Designing a minibinder against an Actinomycetes glutamine amidotransferase

This site on an Actinomycetes glutamine amidotransferase mixes greasy side chains with histidines and glutamates, many of them on loops. A binder has to cover the oily patches without burying polar groups that have no partner. Replacements in a 68-residue minibinder are tried here in turn, each mutant made from and compared with the running best. All structures and binding effects are computed, not measured, and may be mistaken.

Target sequence: MNGNGRNVAFLVAKEGIEQVELTDPWQAVQDAGATPKLISPESGSVQAYHHLTPGDTFSVDQTAAEADPAQFAALVLPGGVPNGDLLRWQEPARDFVRGFLDTGRPVAVICHGGWILVDVDAVRGRRITSWPSMATDFRNAGADWADEELIVDDTGPFTLISSRKPDDLPRFCEELVRRLDKI

Starting binder: MKTVREQVLELVLAMLPEDKHEVVESIFNVFYGDNMILEYVLEEGEWKSVEELAEHIKDEIKNRPEFR

In silico complex, binder last:
């Protein structure tokens, strides 16, 4: 084990991740003394983006099929339009999310990252925000979507933390870390 | 009235071979299909016009393995 026992899963597709929405929460998790792990449907590396331009690549720690959801203290879903779109199609990603939701531990999503929660029917009756273009998707899935910097919903079987865009990252990261400290 | 997304896609398609348009639209829809993102990057000034943004997107699509 990596020394403190608080692993945090960052689940991403092969490409299209909004880089700052991965790297800022990653750093915040590390600064809090926890260990971020990059989970993806495929092994190797993933390609992040700065909006519409390729950014850095990052090494996958475990594939979604190999990773045991019960070993993670929290799940973080970064955004990026291609990332959210590609990820929700991947059965191993949906299975990992379902397994993680069964733990009752916190889920934090930003921008397009929460798209996959629609596919696993995890937002019905929940309060959530996102990049605003997704509002109809969430409402049709039964969520109470609002345009807010940060929504923390404690009313369901797990805490759901959500934000809209990179400007919201300071509040998003603060709340993520607060919930990790409760574990 | 055409959205930014529609304007950009039309320009991208006009700059690329007709026999590639199906794959170009497929790539565009996944990577560049959120109209609010396209509006946002223009408002931020990263690209000065729909034409400049379309040139950038055209170059990125051409670099995709699906295109080649």

1. Q: What is the call on F31Y+I37D+H56Y+K62D: keep, cut, or indifferent?
A: Cut; predicted binding worsens greatly, and no reliable pose emerges. In the starting binder, Phe31 rests on target Glu15, Tyr49 and Pro82, and Ile37 on target Trp131. Binder His56 hydrogen-bonds to target Thr53 and the Leu52 backbone, while Lys62 has no steady partner. The mutant alters several contact points together, so no single replacement can be blamed.

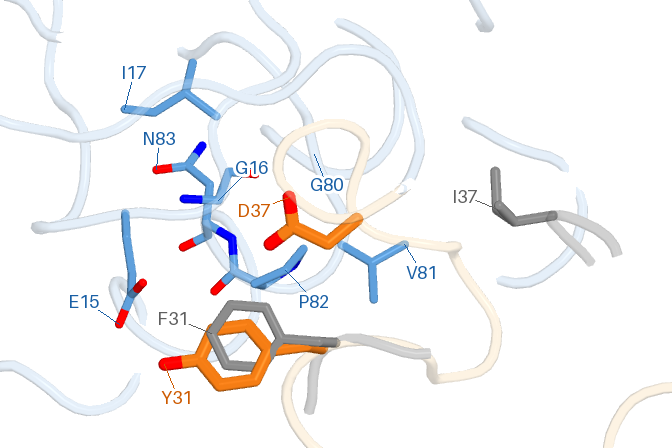
F31Y and I37D laid onto the earlier pose near target Glu15, Val81 and Pro82, with old side chains gray, new ones orange and target residues blue. Dashes in these pictures mark polar contacts in a single prediction; the text counts only contacts that most of the models share.

2. Q: Does M36W+I37V+V41F+H56L disrupt association with the target?
A: Yes, severely, by prediction; the mutant cannot be placed with confidence. In the binder's third helix, Met36 lies against target Trp131, Pro132 and Ser133, Ile37 against Trp131, and Val41 against His51 and Leu52. Bulky rings may crowd these surfaces, and leucine cannot make the side-chain hydrogen bonds of binder His56, but the effects are inseparable.

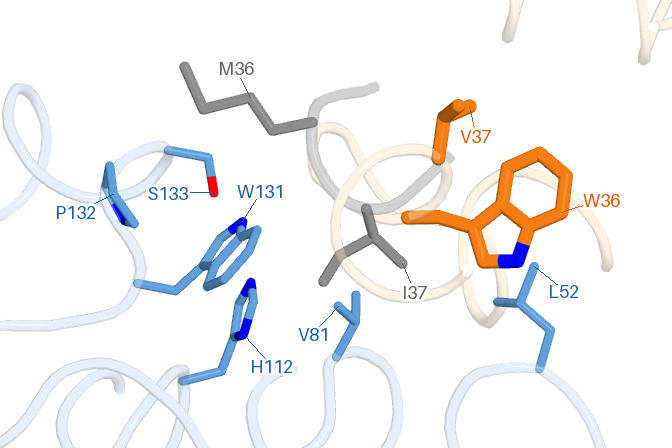
I37V and M36W laid onto the earlier pose beside target Trp131, Pro132 and Ser133.

3. Q: Does I37D alone strengthen or weaken the complex?
A: It weakens the modelled complex sharply, leaving no trustworthy pose. A short carboxylate replaces the binder's hydrocarbon contact with target Trp131, and shedding water from that charge is probably costly. This replacement could by itself account for the first mutant's result.

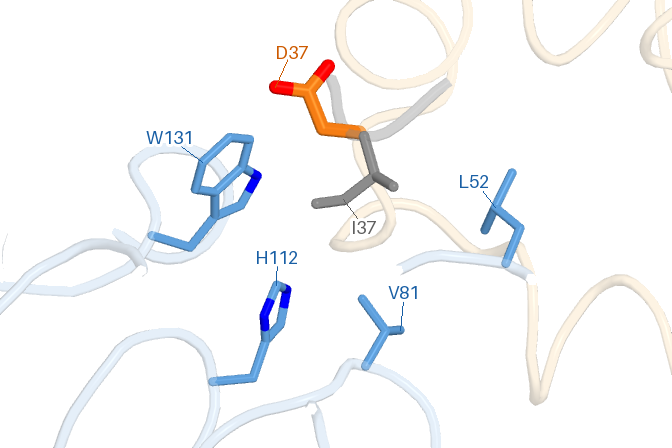
I37D laid onto the earlier pose among target Leu52, Val81, His112 and Trp131.

4. Q: Would the Y32R mutant bind more weakly than the running best, or more strongly?
A: Much more weakly, the prediction says, with no dependable pose. Binder Tyr32 sits in a loop and leans on target Leu52. A flexible, charged chain is likely a poor substitute for a flat ring against leucine.

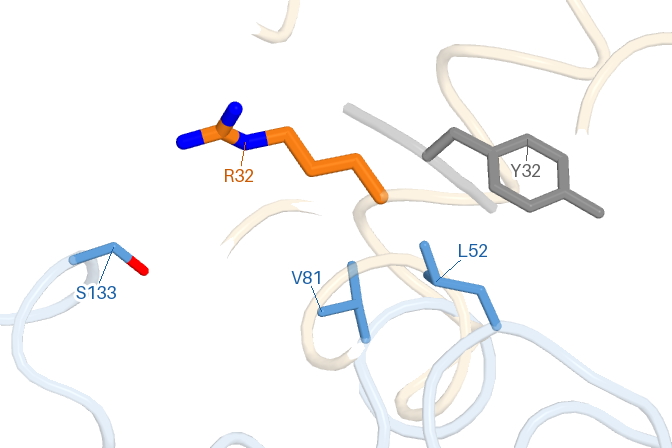
Y32R laid onto the earlier pose near target Leu52, Val81 and Ser133.

5. Q: How does predicted affinity change with L53M?
A: It falls steeply, and the pose becomes uncertain. Binder Leu53, in the fourth helix, only grazes target Leu52, so the contacts do not explain the loss. The leucine may support the binder's own fold.

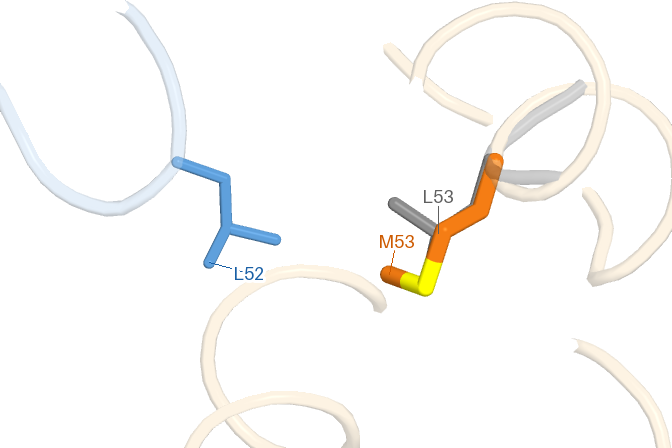
L53M laid onto the earlier pose near target Leu52.

6. Q: Keep, cut, or indifferent on I37R?
A: Cut; predicted binding worsens. Binder Arg37 keeps the contact with target Trp131 and adds a salt bridge to Glu18 and a hydrogen bond to His51. These gains may not repay the cost of partly burying a charge, though arginine fares less badly than aspartate.

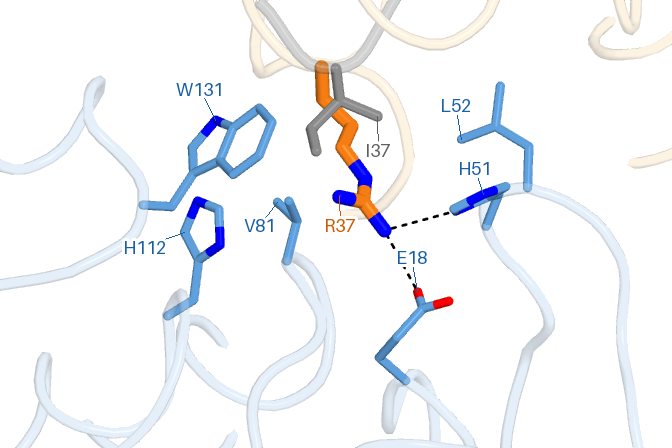
I37R with target Glu18, His51 and Trp131.

7. Q: Does E46Q disrupt association?
A: No, predicted association is promoted, and this mutant becomes the running best. Binder Glu46, in a loop, brushes target His51 and Thr53, whereas Gln46 brushes only Thr53. A peripheral charge is removed, but the contacts offer no clear reason for the gain.

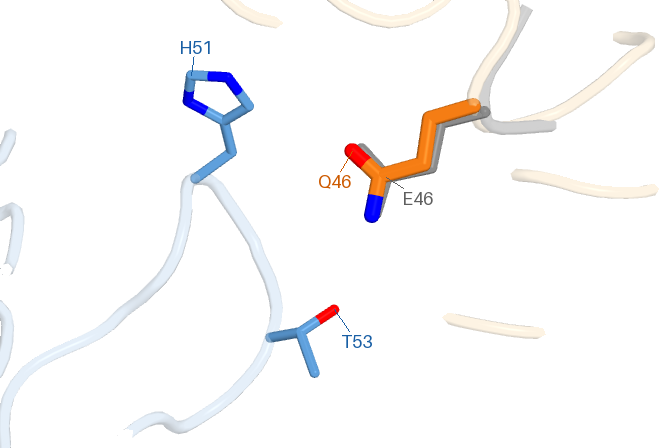
E46Q near target His51 and Thr53.

8. Q: Does I37Y strengthen or weaken the complex?
A: It strengthens the predicted complex and is carried forward with E46Q. In the running best, Ile37 touches target His112 and Trp131. Binder Tyr37 gives up His112 but packs against target His51, Leu52, Val81 and Trp131, and hydrogen-bonds to Glu18 and His51. It reaches the same polar partners as arginine, and its broad, uncharged ring probably suits the greasy surroundings better.

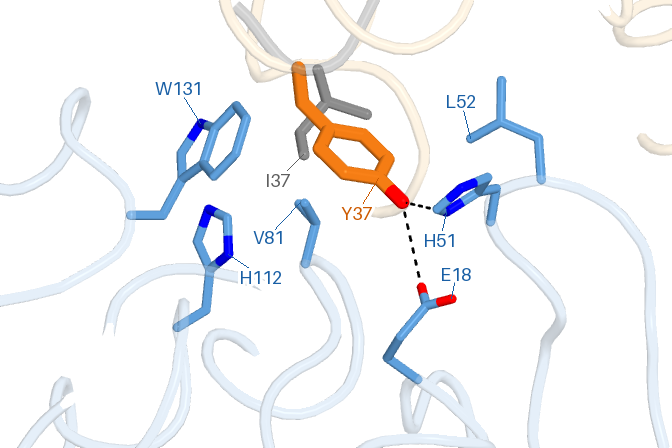
I37Y among target Glu18, His51, Leu52, Val81 and Trp131.

9. Q: Would Y37N+V41F+W47Y+H56R bind more weakly than the running best, or more strongly?
A: Far more weakly, most likely; no convincing pose is computed. Asparagine lacks the reach and surface of binder Tyr37. The mutant also changes binder Val41, which lies on target His51, along with Trp47 and His56, which meet target Leu52. Any of these could contribute.

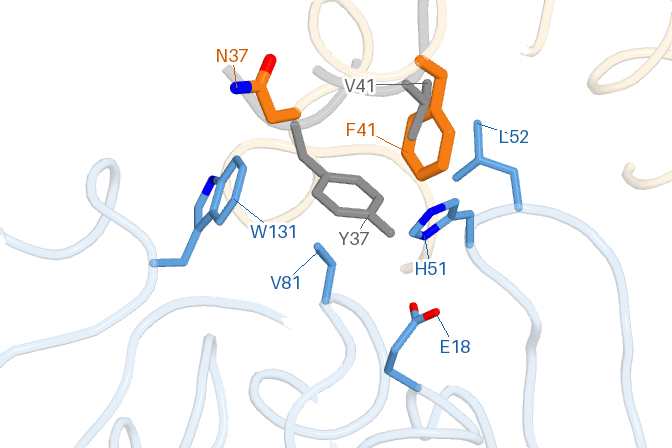
Y37N and V41F laid onto the earlier pose near target Glu18, His51, Leu52 and Trp131.

10. Q: How does predicted affinity change with V30I?
A: It holds about steady, so valine stays. In the binder's second helix, either side chain nestles against target Pro82 and Leu86. The extra carbon seems to be tolerated without finding anything new.

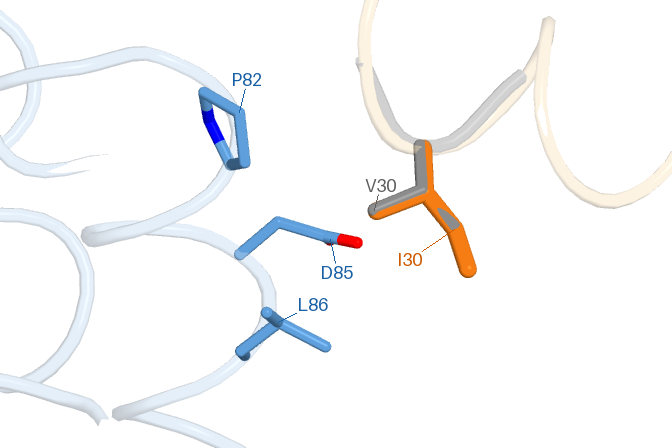
V30I beside target Pro82, Asp85 and Leu86.

11. Q: What is the call on Y37W+Y40E+L53A+R64A: keep, cut, or indifferent?
A: Cut; predicted binding drops heavily, with no credible pose. The binder loses the Tyr37 hydroxyl, the Tyr40 ring that lies on target Trp131, and the Arg64 salt bridge to target Glu15. Its Leu53 shrinks as well. With so much removed, tryptophan at position 37 cannot be judged separately.

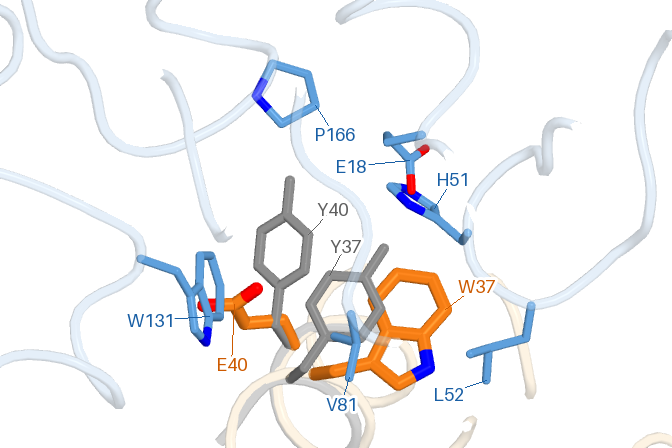
Y37W and Y40E laid onto the earlier pose near target Glu18, His51 and Trp131.

12. Q: Does Q46E+H56Y+E60R+K62E disrupt association?
A: No, modelled association improves, and this is the new running best, with Tyr37 retained and Glu46 restored. Binder Tyr56 keeps the hydrogen bond to the target's Leu52 backbone, adds packing on Leu52, and regains the bond to Thr53 that His56 makes in the starting design. Binder Arg60 rests on target Pro54, as glutamate does before it. Binder position 46 still skims target Thr53, position 62 stays unengaged, and Phe31 loses touch with target Tyr49. Tyr56 is a plausible source of the gain, but it is not tested alone. Its presence in the first mutant shows how a combination can obscure a workable replacement.

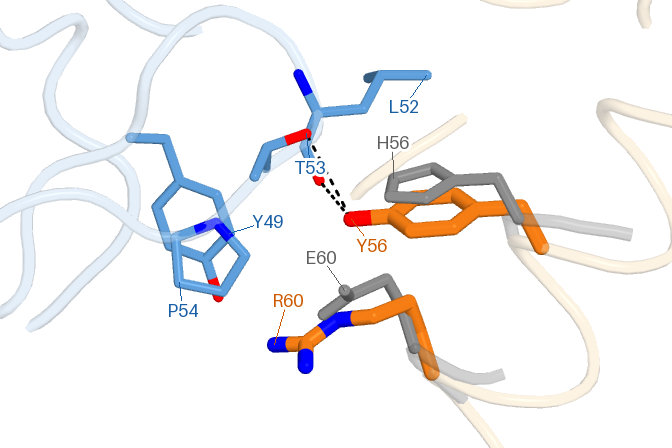
H56Y and E60R beside target Tyr49, Leu52, Thr53 and Pro54.

13. Q: Does Y32E strengthen or weaken the complex?
A: It greatly weakens the predicted complex. Binder Glu32 scarcely reaches target Leu52, which the tyrosine packs against. Elsewhere, binder Val30 leaves target Pro82, and Arg60 trades target Pro54 for a hydrogen bond to the Leu52 backbone. Both charge signs fare badly at position 32, suggesting that the ring helps seat the wider interface.

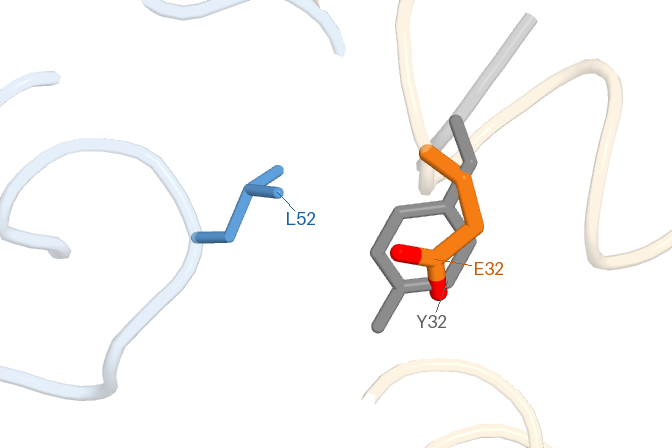
Y32E near target Leu52.

14. Q: Would V30S+F31Y+E44Y+L53N bind more weakly than the running best, or more strongly?
A: Much more weakly, by prediction, and without a settled pose. Binder Val30 and Phe31 both cover target Pro82, so new hydroxyls there may be unwelcome. Binder Glu44 only skirts target His51, but Leu53 has already proved sensitive. The cause cannot be narrowed to one position.

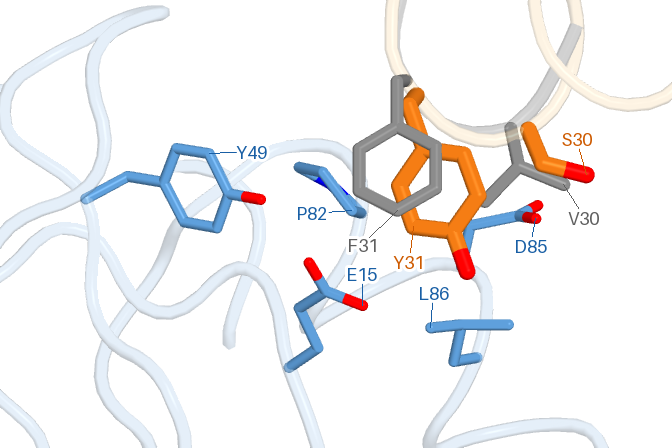
F31Y and V30S laid onto the earlier pose near target Glu15, Pro82 and Leu86.

15. Q: How does predicted affinity change with V30Q+D34E+E44A+E46D?
A: It falls a long way, and no firm pose is found. Binder Asp34, in a loop, packs against target Val81 and hydrogen-bonds to His112 and Ser133; the longer glutamate may overshoot these partners. Glutamine also makes the binder's contact with target Pro82 and Leu86 polar. Binder positions 44 and 46 are marginal contacts, though none of the replacements is isolated.

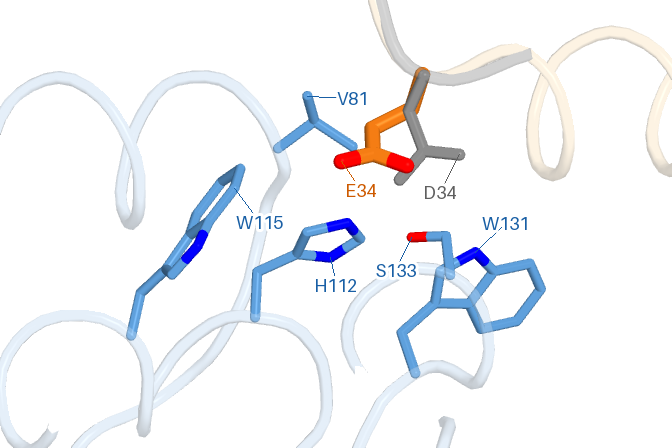
D34E laid onto the earlier pose near target Val81, His112 and Ser133.

16. Q: Keep, cut, or indifferent on E44K?
A: Indifferent; predicted binding is roughly flat, and the running best stands. Either side chain at binder position 44 only just meets target His51. Binder Glu46 gains packing and a hydrogen bond with that histidine while Tyr37 loses its bond to it, changes that may offset each other.

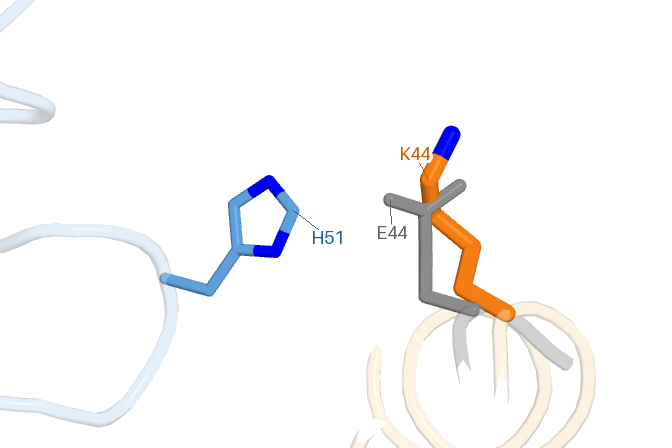
E44K near target His51.

The best design overall is mutant 12, which carries I37Y+H56Y+E60R+K62E relative to the start. Its predicted binding is far better than the starting binder's, and its interface is modelled with confidence.

Final binder: MKTVREQVLELVLAMLPEDKHEVVESIFNVFYGDNMYLEYVLEEGEWKSVEELAEYIKDRIENRPEFR

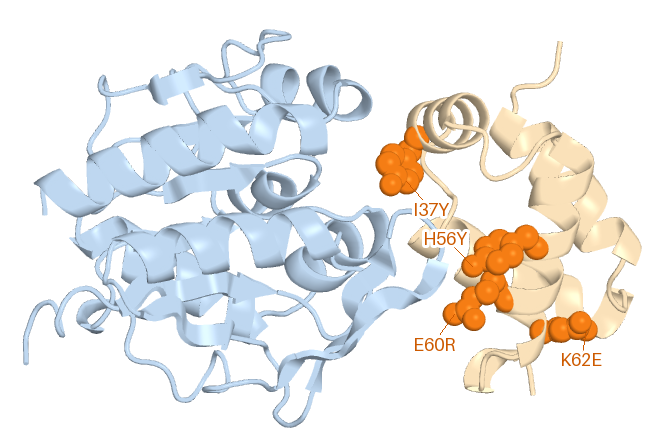
The final complex, with the target pale blue, the binder pale orange and side chains that differ from the start as orange spheres.

The predictions favor uncharged rings around target Leu52 and Trp131. The clearest case is binder Tyr37, which spans both and offers its hydroxyl to target Glu18 and His51. Binder Tyr32 is also favored against Leu52, joined there by Val41, Trp47 and Tyr56, while Met36 and Tyr40 cover Trp131. On target Pro82, the modelled interface uses binder Phe31 and a branched hydrophobic residue at position 30, either valine or isoleucine.

The best design also has binder Asp34 bonding to target His112 and Ser133, Arg60 resting on Pro54, and Arg64 pairing with Glu15. Like most of the supporting positions, these are never varied alone, so their exact needs are less certain. Binder position 44 tolerates either charge. The predictions argue against charged side chains at binder positions 32 and 37, even when a salt bridge forms, and against replacing binder Leu53, despite how little it touches the target.